Mutating a helical minibinder against a bacterial molecular chaperone

The surface this binder covers is a shallow, all-helical face of a molecular chaperone from Eubacteriales. One wall is an acidic helix near the start of the target chain. The other is a later helix with a tryptophan at its center, flanked by polar residues and a little greasy surface. The binder is a 63-residue minibinder that lays its second and third helices, and the loop between them, against this face. Every structure and every binding outcome here is a model's computation, not a laboratory measurement.

Target sequence: MCQGENIMEDNRREEKEALKVLTEYSPKLLKSMRNVMEELHGNRQPDTDEYLLSIIKGMNWEIQVLNGTMDYLNEIEQLIDKQAANALFVNFSKIYQKKDDEKLAEVFEKDMIPFFEKLEEVAKVKMN
Starting binder sequence: MKKPDYENMSLEEKKKLFIEMVKTIIDSPYMQKFLLEMVDSLTPEQFLILFKLLVIKFEEAQQ

Folding the sequences together gives this model.
Amino acid sequence: MCQGENIMEDNRREEKEALKVLTEYSPKLLKSMRNVMEELHGNRQPDTDEYLLSIIKGMNWEIQVLNGTMDYLNEIEQLIDKQAANALFVNFSKIYQKKDDEKLAEVFEKDMIPFFEKLEEVAKVKMN
Amino acid sequence: MKKPDYENMSLEEKKKLFIEMVKTIIDSPYMQKFLLEMVDSLTPEQFLILFKLLVIKFEEAQQ
């Protein structure tokens, strides 16, 4: 009996651990987004595109953690809307493909940074 | 009954199992390709987090 319940607790343990690692990584990702935003605002560096790709990979990793923990995060009330998150990343991808630095910086400022700030906030609450 | 001993698997063995689980669980070919391409860019810690979450989902789907 208790062993079976510990197995279910083990699943939440892995989800809580994933959220903890996300909260430890997230400040670095957010700082990187703000830095690349400034590069996109007319201060491009030789490595700006490579830096941008690394940021996209980090955002993607956080999204996969979100997808893997979604049932847990939303079990009591809906804290993160999955479809809204998907729509946000579809729009990001469209703007990224246009190669328009100013519009991409705007998407980081208005959409991506606030979303990942919210995700970090929710993760800090649910990792406990 | 006879679960893989995930902790004794090498990182490369875990990556191979991750690929197999993604192909089994993820219906979207686009998402499969995206996940599989991302694996090589992750730190070992980042990969292991995704691996553990996917194992949970994979075992639930087999019930």

In the starting design, binder helix 3 does most of the work. I49 sits against target residues E17, A18, V21 and W61, L50 against W61, Q64 and V65, and L53 against E15, A18, G68 and T69. K52 pairs its charge with E17, while E45 lies near E24, a like charge. Q46 contacts W61 and also hydrogen-bonds to it through its own backbone. From helix 2, F34 and M38 touch N60, M38 also reaches W61, and L35 meets Q64. L42, in the loop, covers W61. This design is the first reference.

1. Flagging E45->Q + Q46->I + L53->Y: probably much looser than the reference, which stays in place. In the reference, E45 touches V21 beside the acidic E24, Q46 contacts W61, and L53 fills a space between E15, A18, G68 and T69. The model finds no reliable placement for the mutant. Tyrosine is larger than leucine and carries a polar hydroxyl, so it may fit poorly beside G68, but three mutations arrive together and none can be singled out.

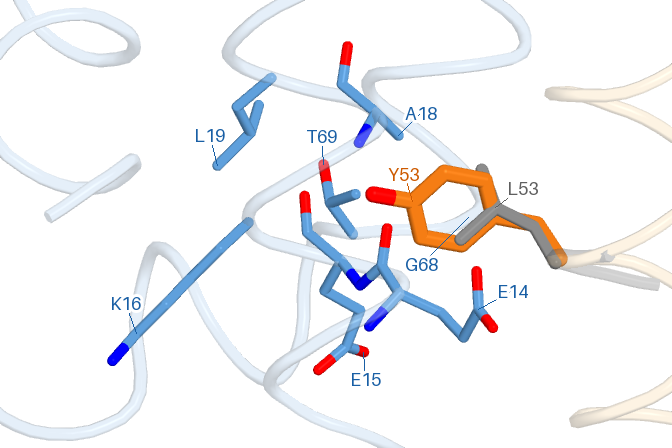
Close-up of L53->Y laid onto the earlier design's pose, with the old side chain gray, the new one orange and target residues including E15, A18, G68 and T69 blue. Throughout, dashed lines are the polar contacts of just the one model drawn; the text follows the consensus of the predictions, so the two can differ.

2. Predicted affinity class for E45->P + L50->Q + E60->D: compromised, so the reference is kept. L50 is the greasy contact to W61, Q64 and V65, E45 touches V21, and E60 has no steady contact with the target. The mutant's interface is not predicted with confidence. Proline is a poor fit inside a helix, which may be part of the problem at position 45, though glutamine at 50 could also contribute.

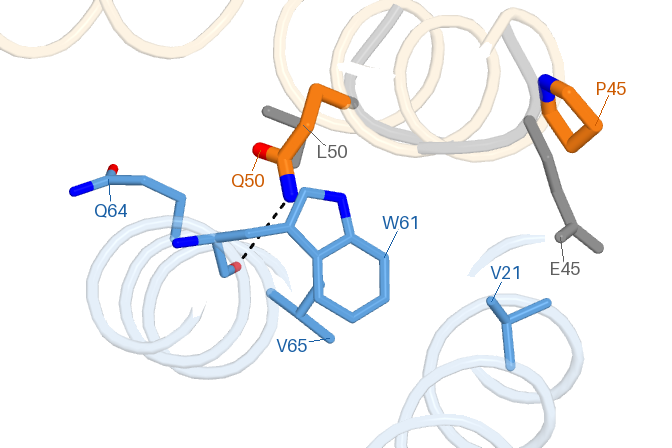
Close-up of L50->Q and E45->P, with target residues V21, W61, Q64 and V65.

3. Given L42->V + L50->N, the model would expect binding that is diminished, and the reference holds. L42 covers W61 from the loop, and L50 meets W61, Q64 and V65 from helix 3. No dependable pose emerges for the mutant. Asparagine is polar where leucine was greasy, a plausible cost beside W61 and V65, but the shorter valine at 42 may share the blame.

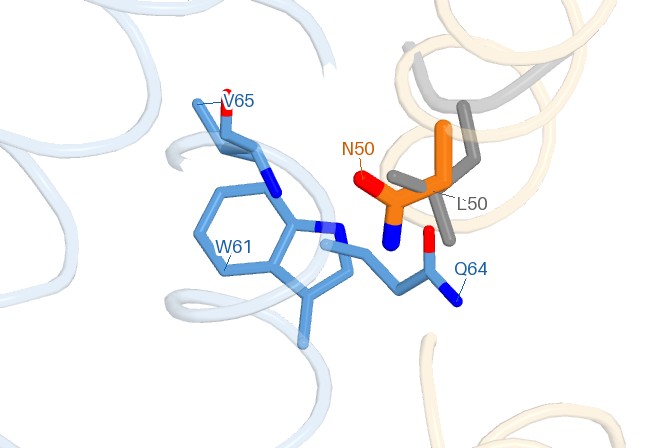
Close-up of L50->N, with target residues W61, Q64 and V65.

4. If I49->L were made, binding of this binder to the target would probably be compromised; the reference does not change. I49 sits at the center of the interface, touching E17, A18, V21 and W61. This mutation stands alone, so the predicted loss belongs to it. Leucine is as large and as greasy as isoleucine but branches at a different point, so side-chain shape probably matters here. The mutant's own contacts are too uncertain to confirm that.

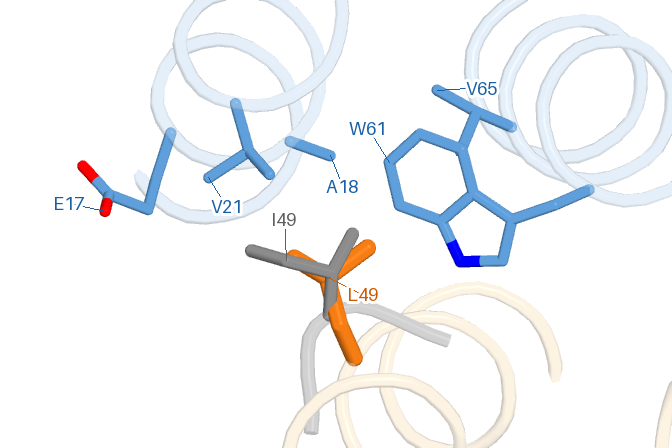
Close-up of I49->L, with target residues E17, A18, V21 and W61.

5. Flagging L35->F + K52->F + L53->Y: probably much looser than the reference, which remains. L35 touches Q64, K52 contacts E14 and forms a salt bridge with E17, and L53 lies against E15, A18, G68 and T69. The model cannot place the mutant securely. Phenylalanine at 52 gives up a positive charge facing two acids, a likely penalty, but the three mutations cannot be separated.

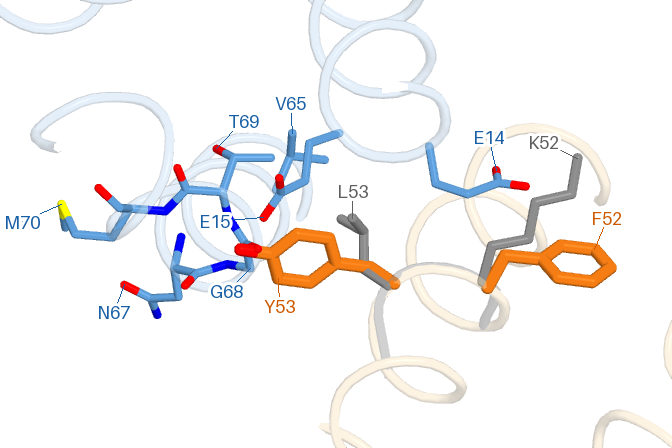
Close-up of L53->Y and K52->F laid onto the earlier design's pose, with target residues including E14, G68 and T69.

6. Predicted affinity class for F34->T: improved, and this mutant becomes the new reference. F34 lies on helix 2 against N60, and T34 keeps that same contact. The mutation is alone, so it earns the predicted gain. Threonine is smaller and more polar than phenylalanine, which may suit a polar neighbor such as N60, although an unchanged contact does not itself explain the improvement.

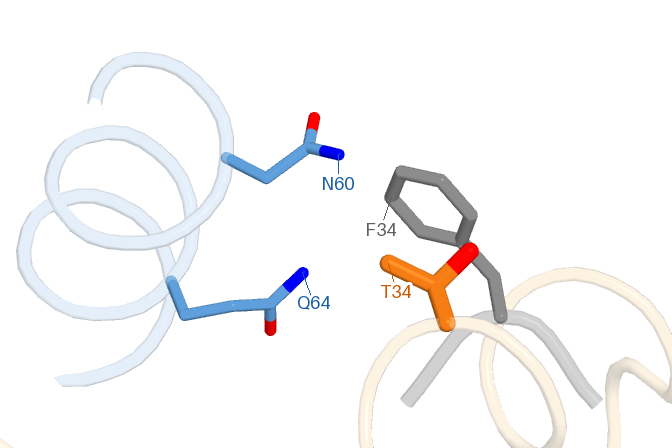
Close-up of F34->T, with target residues N60 and Q64.

7. Given E45->K + L50->F, the model would expect binding that is greatly diminished, so the F34->T design stays the reference. K45 keeps its contact with V21 and gains a salt bridge with E24, where E45 had faced a like charge. F50, however, touches only Q64, whereas L50 also covered W61, and T34 loses N60. The bulkier, rigid phenylalanine probably fits less well against the tryptophan, and the new salt bridge does not make up the difference.

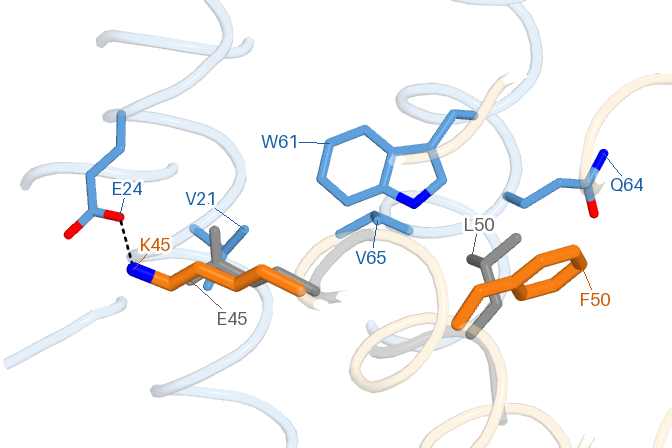
Close-up of L50->F and E45->K, with target residues V21, E24, W61 and Q64.

8. If L50->F were made by itself, binding of this binder to the target would probably be badly compromised, and the reference stands. L50 contacts W61 and Q64 in the reference; for the mutant, the model offers no trustworthy pose. This single mutation is enough to produce a large predicted loss, without any change at position 45. The likeliest reason is again the size and flat shape of the aromatic ring.

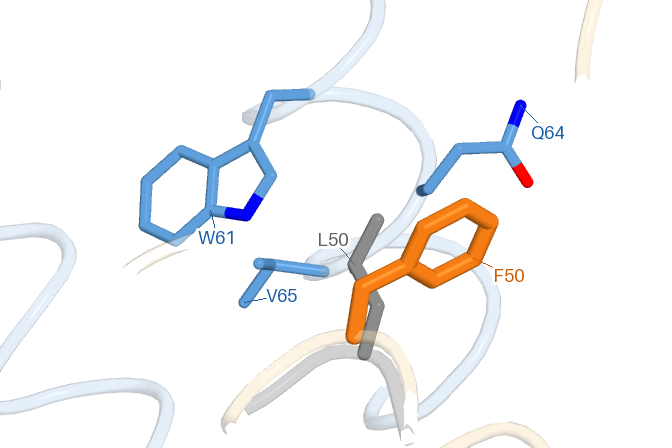
Close-up of L50->F, with target residues W61, Q64 and V65.

9. Flagging Q46->Y + L50->W: probably much looser than the reference, which is retained. Q46 contacts W61 and hydrogen-bonds to it through its backbone, while L50 covers W61 and Q64. With both replaced, the predicted pose is unreliable. Two large aromatic side chains are probably too much bulk around W61, though the mutant does not show which one does more harm.

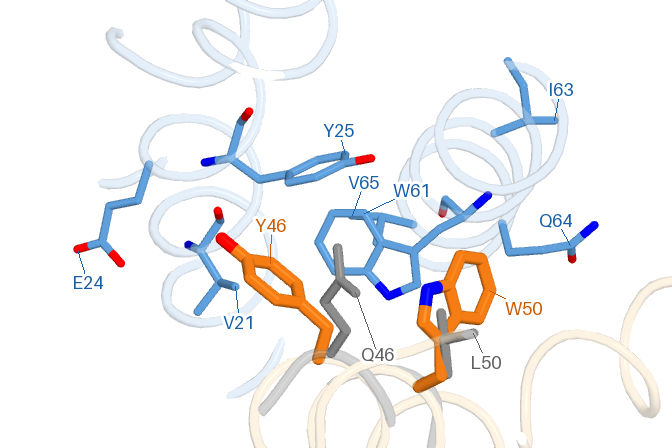
Close-up of Q46->Y and L50->W laid onto the earlier design's pose, with target residues including E24, W61 and Q64.

10. Predicted affinity class for L35->I + M38->L: improved, and the mutant becomes the new reference. I35 keeps the contact with Q64 that L35 had. M38 touched only N60 in the previous reference, while L38 reaches K57, N60 and W61. T34 trades its packing on N60 for a hydrogen bond from its backbone to that residue. The broader greasy contact of L38 probably helps, but the two mutations were not tested apart.

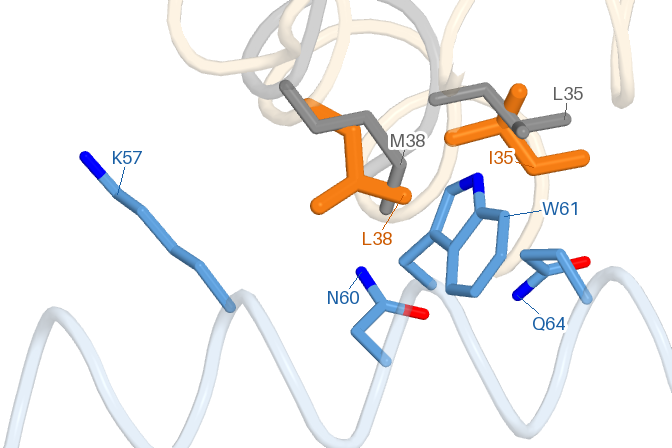
Close-up of M38->L and L35->I, with target residues K57, N60, W61 and Q64.

11. Given Q46->V + K52->R, the model would expect binding that is greatly diminished; the reference is unchanged. Q46 contacts W61 and bonds to it through the backbone, and K52 lies against E14. Neither contact can be read with confidence in the mutant. Arginine keeps lysine's positive charge, so lost charge does not account for the result. Valine does give up glutamine's polar group, but the contacts do not settle the cause.

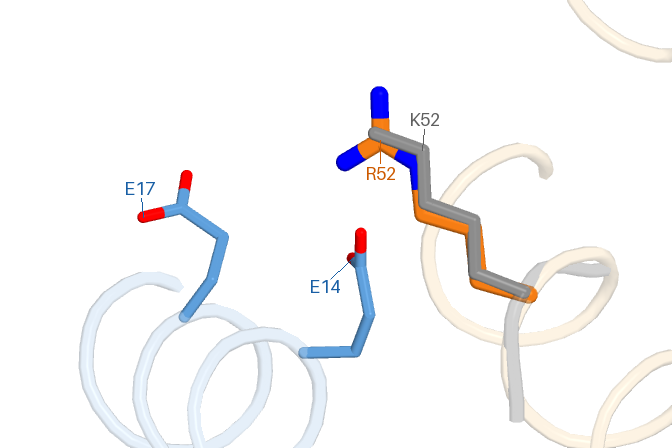
Close-up of K52->R laid onto the earlier design's pose, with target residues E14 and E17.

12. If E45->K + L54->F + E60->K were made, binding of this binder to the target would probably be improved, and this mutant becomes the reference. K45 still touches V21 and now forms a salt bridge with E24, replacing a like-charge pairing with an opposite one, which probably helps. F54 only grazes Q64, and K60 loses E60's slight contact with N11. Elsewhere, K52 gains a salt bridge with E14 while L50 gives up V65. The gain belongs to the set, not to any one mutation.

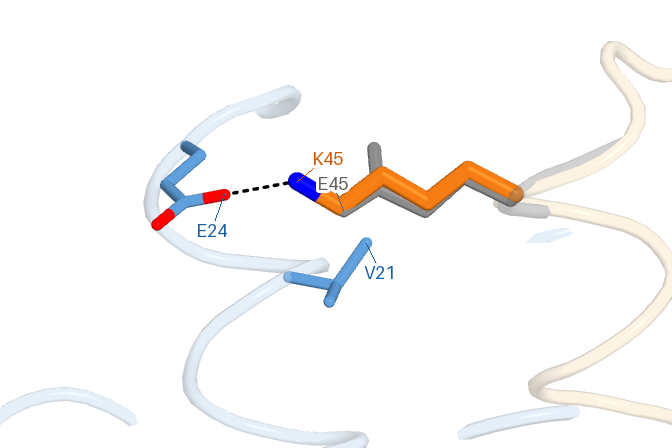
Close-up of E45->K, with target residues V21 and E24.

13. Flagging L42->Y + K45->Y: probably much looser than the reference, which keeps its place. Y42 holds W61 and adds K57, and Y45 still touches V21 but loses the salt bridge with E24. S41 gains a backbone hydrogen bond to K57, L50 regains V65, and K52 gains a salt bridge with E17. Against that, L38 loses K57 and W61, and T34 loses its hydrogen bond to N60. The two bulky tyrosines may be disturbing their neighbors; more contacts do not guarantee a better prediction.

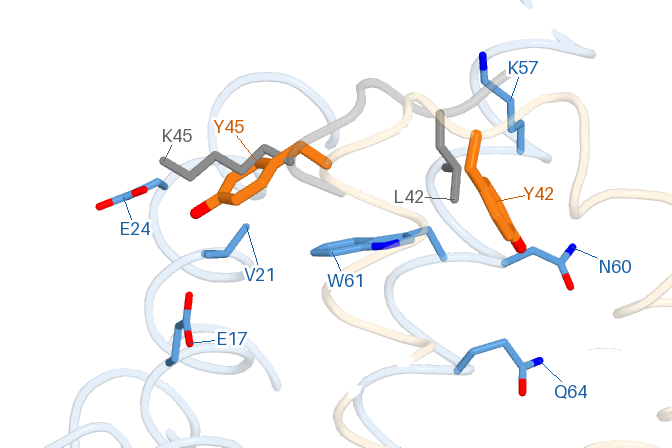
Close-up of L42->Y and K45->Y, with target residues V21, E24, K57 and W61.

14. Predicted affinity class for I49->V + L53->Y: severely compromised, so the reference stays. V49 keeps A18, V21 and W61 but drops E17. L53 had touched E15, A18, V65, G68 and T69, and Y53 keeps only G68. T34 also loses its hydrogen bond to N60. The larger, more polar tyrosine seems unable to replace leucine's broad greasy contact, although valine's part in the loss is not isolated.

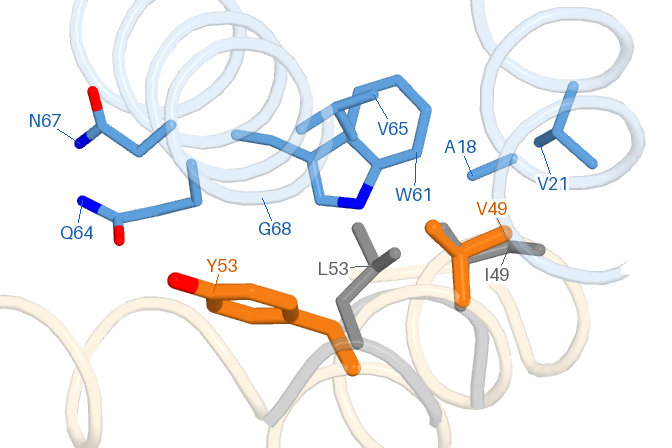
Close-up of I49->V and L53->Y, with target residues A18, V21, W61 and G68.

15. Given M31->R + K45->E + I49->V, the model would expect binding that is essentially unaltered, and the reference is kept. R31 loses M31's faint contact with Q64. E45 still touches V21 but trades the salt bridge with E24 for a like-charge pairing. V49 again keeps A18, V21 and W61 without E17. Valine, like isoleucine, branches next to the backbone, which may be why it is tolerated here, though effects that cancel one another cannot be excluded.

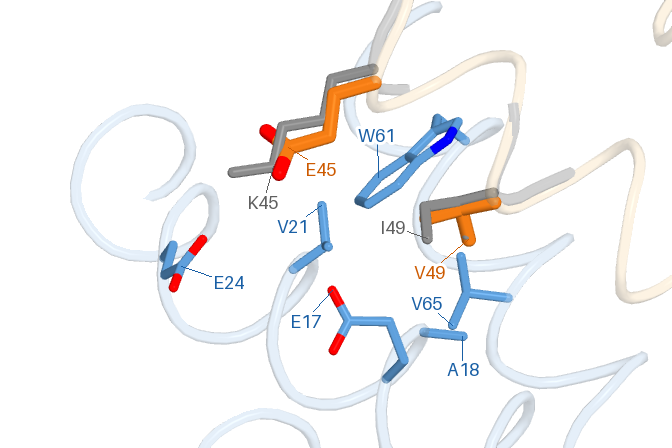
Close-up of I49->V and K45->E, with target residues E17, V21, E24 and W61.

16. If K45->Q + I49->Y + L50->I were made, binding of this binder to the target would probably be badly compromised, and the reference remains. K45 pairs with E24, I49 touches E17, A18, V21 and W61, and L50 covers W61 and Q64. The model reaches no firm pose once all three change. Tyrosine's extra bulk at the crowded position 49 is a reasonable suspect, but the mutations cannot be told apart.

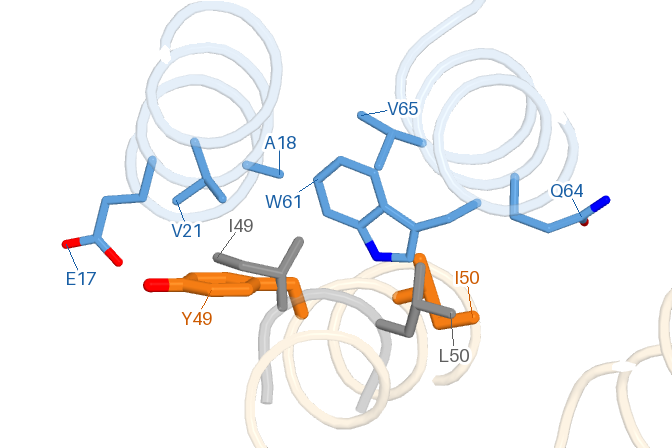
Close-up of I49->Y and L50->I, with target residues E17, A18, V21, W61 and Q64.

The best design overall is therefore the mutant from trial 12, which carries F34->T, L35->I, M38->L, E45->K, L54->F and E60->K relative to the start. It is predicted to bind far better than the starting design, through a confidently modeled interface.

Final binder sequence: MKKPDYENMSLEEKKKLFIEMVKTIIDSPYMQKTILELVDSLTPKQFLILFKLFVIKFEKAQQ

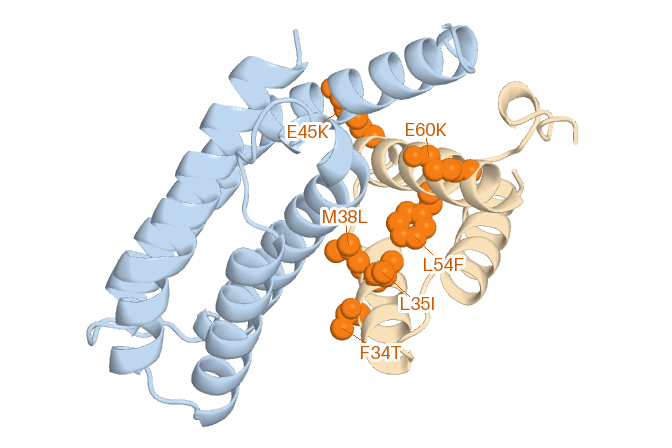
The whole final complex, with the target pale blue, the binder pale orange and the side chains that differ from the start shown as orange spheres.

What this target wants, as far as the predictions go, is a compact greasy ridge on binder helix 3 set against A18, V21, W61 and Q64, with polar and charged residues around it. Position 50 favors leucine: phenylalanine alone costs a great deal, and every mutant with another residue there also fares worse. Position 49 favors isoleucine. Leucine alone is worse, while valine appears in one mutant that holds level and one that falls far behind. Position 53 favors leucine, since tyrosine appears only in much weaker mutants, though never alone.

At the edges, threonine at 34 is the clearest single gain, beside N60. Leucine at 38, tested together with isoleucine at 35, goes with wider contact around W61. Lysine at 45 can pair with E24, but glutamate returned there in a mutant that broke even, so the salt bridge looks useful rather than essential. Glutamine at 46, lysine at 52 and leucine at 42 are best left alone: every mutant that changes them is predicted to be worse, always with other mutations present. The benefit of phenylalanine at 54 and lysine at 60 remains unresolved. Above all, the predictions advise against large aromatic side chains in the helix 3 core and against polar replacements for its leucines.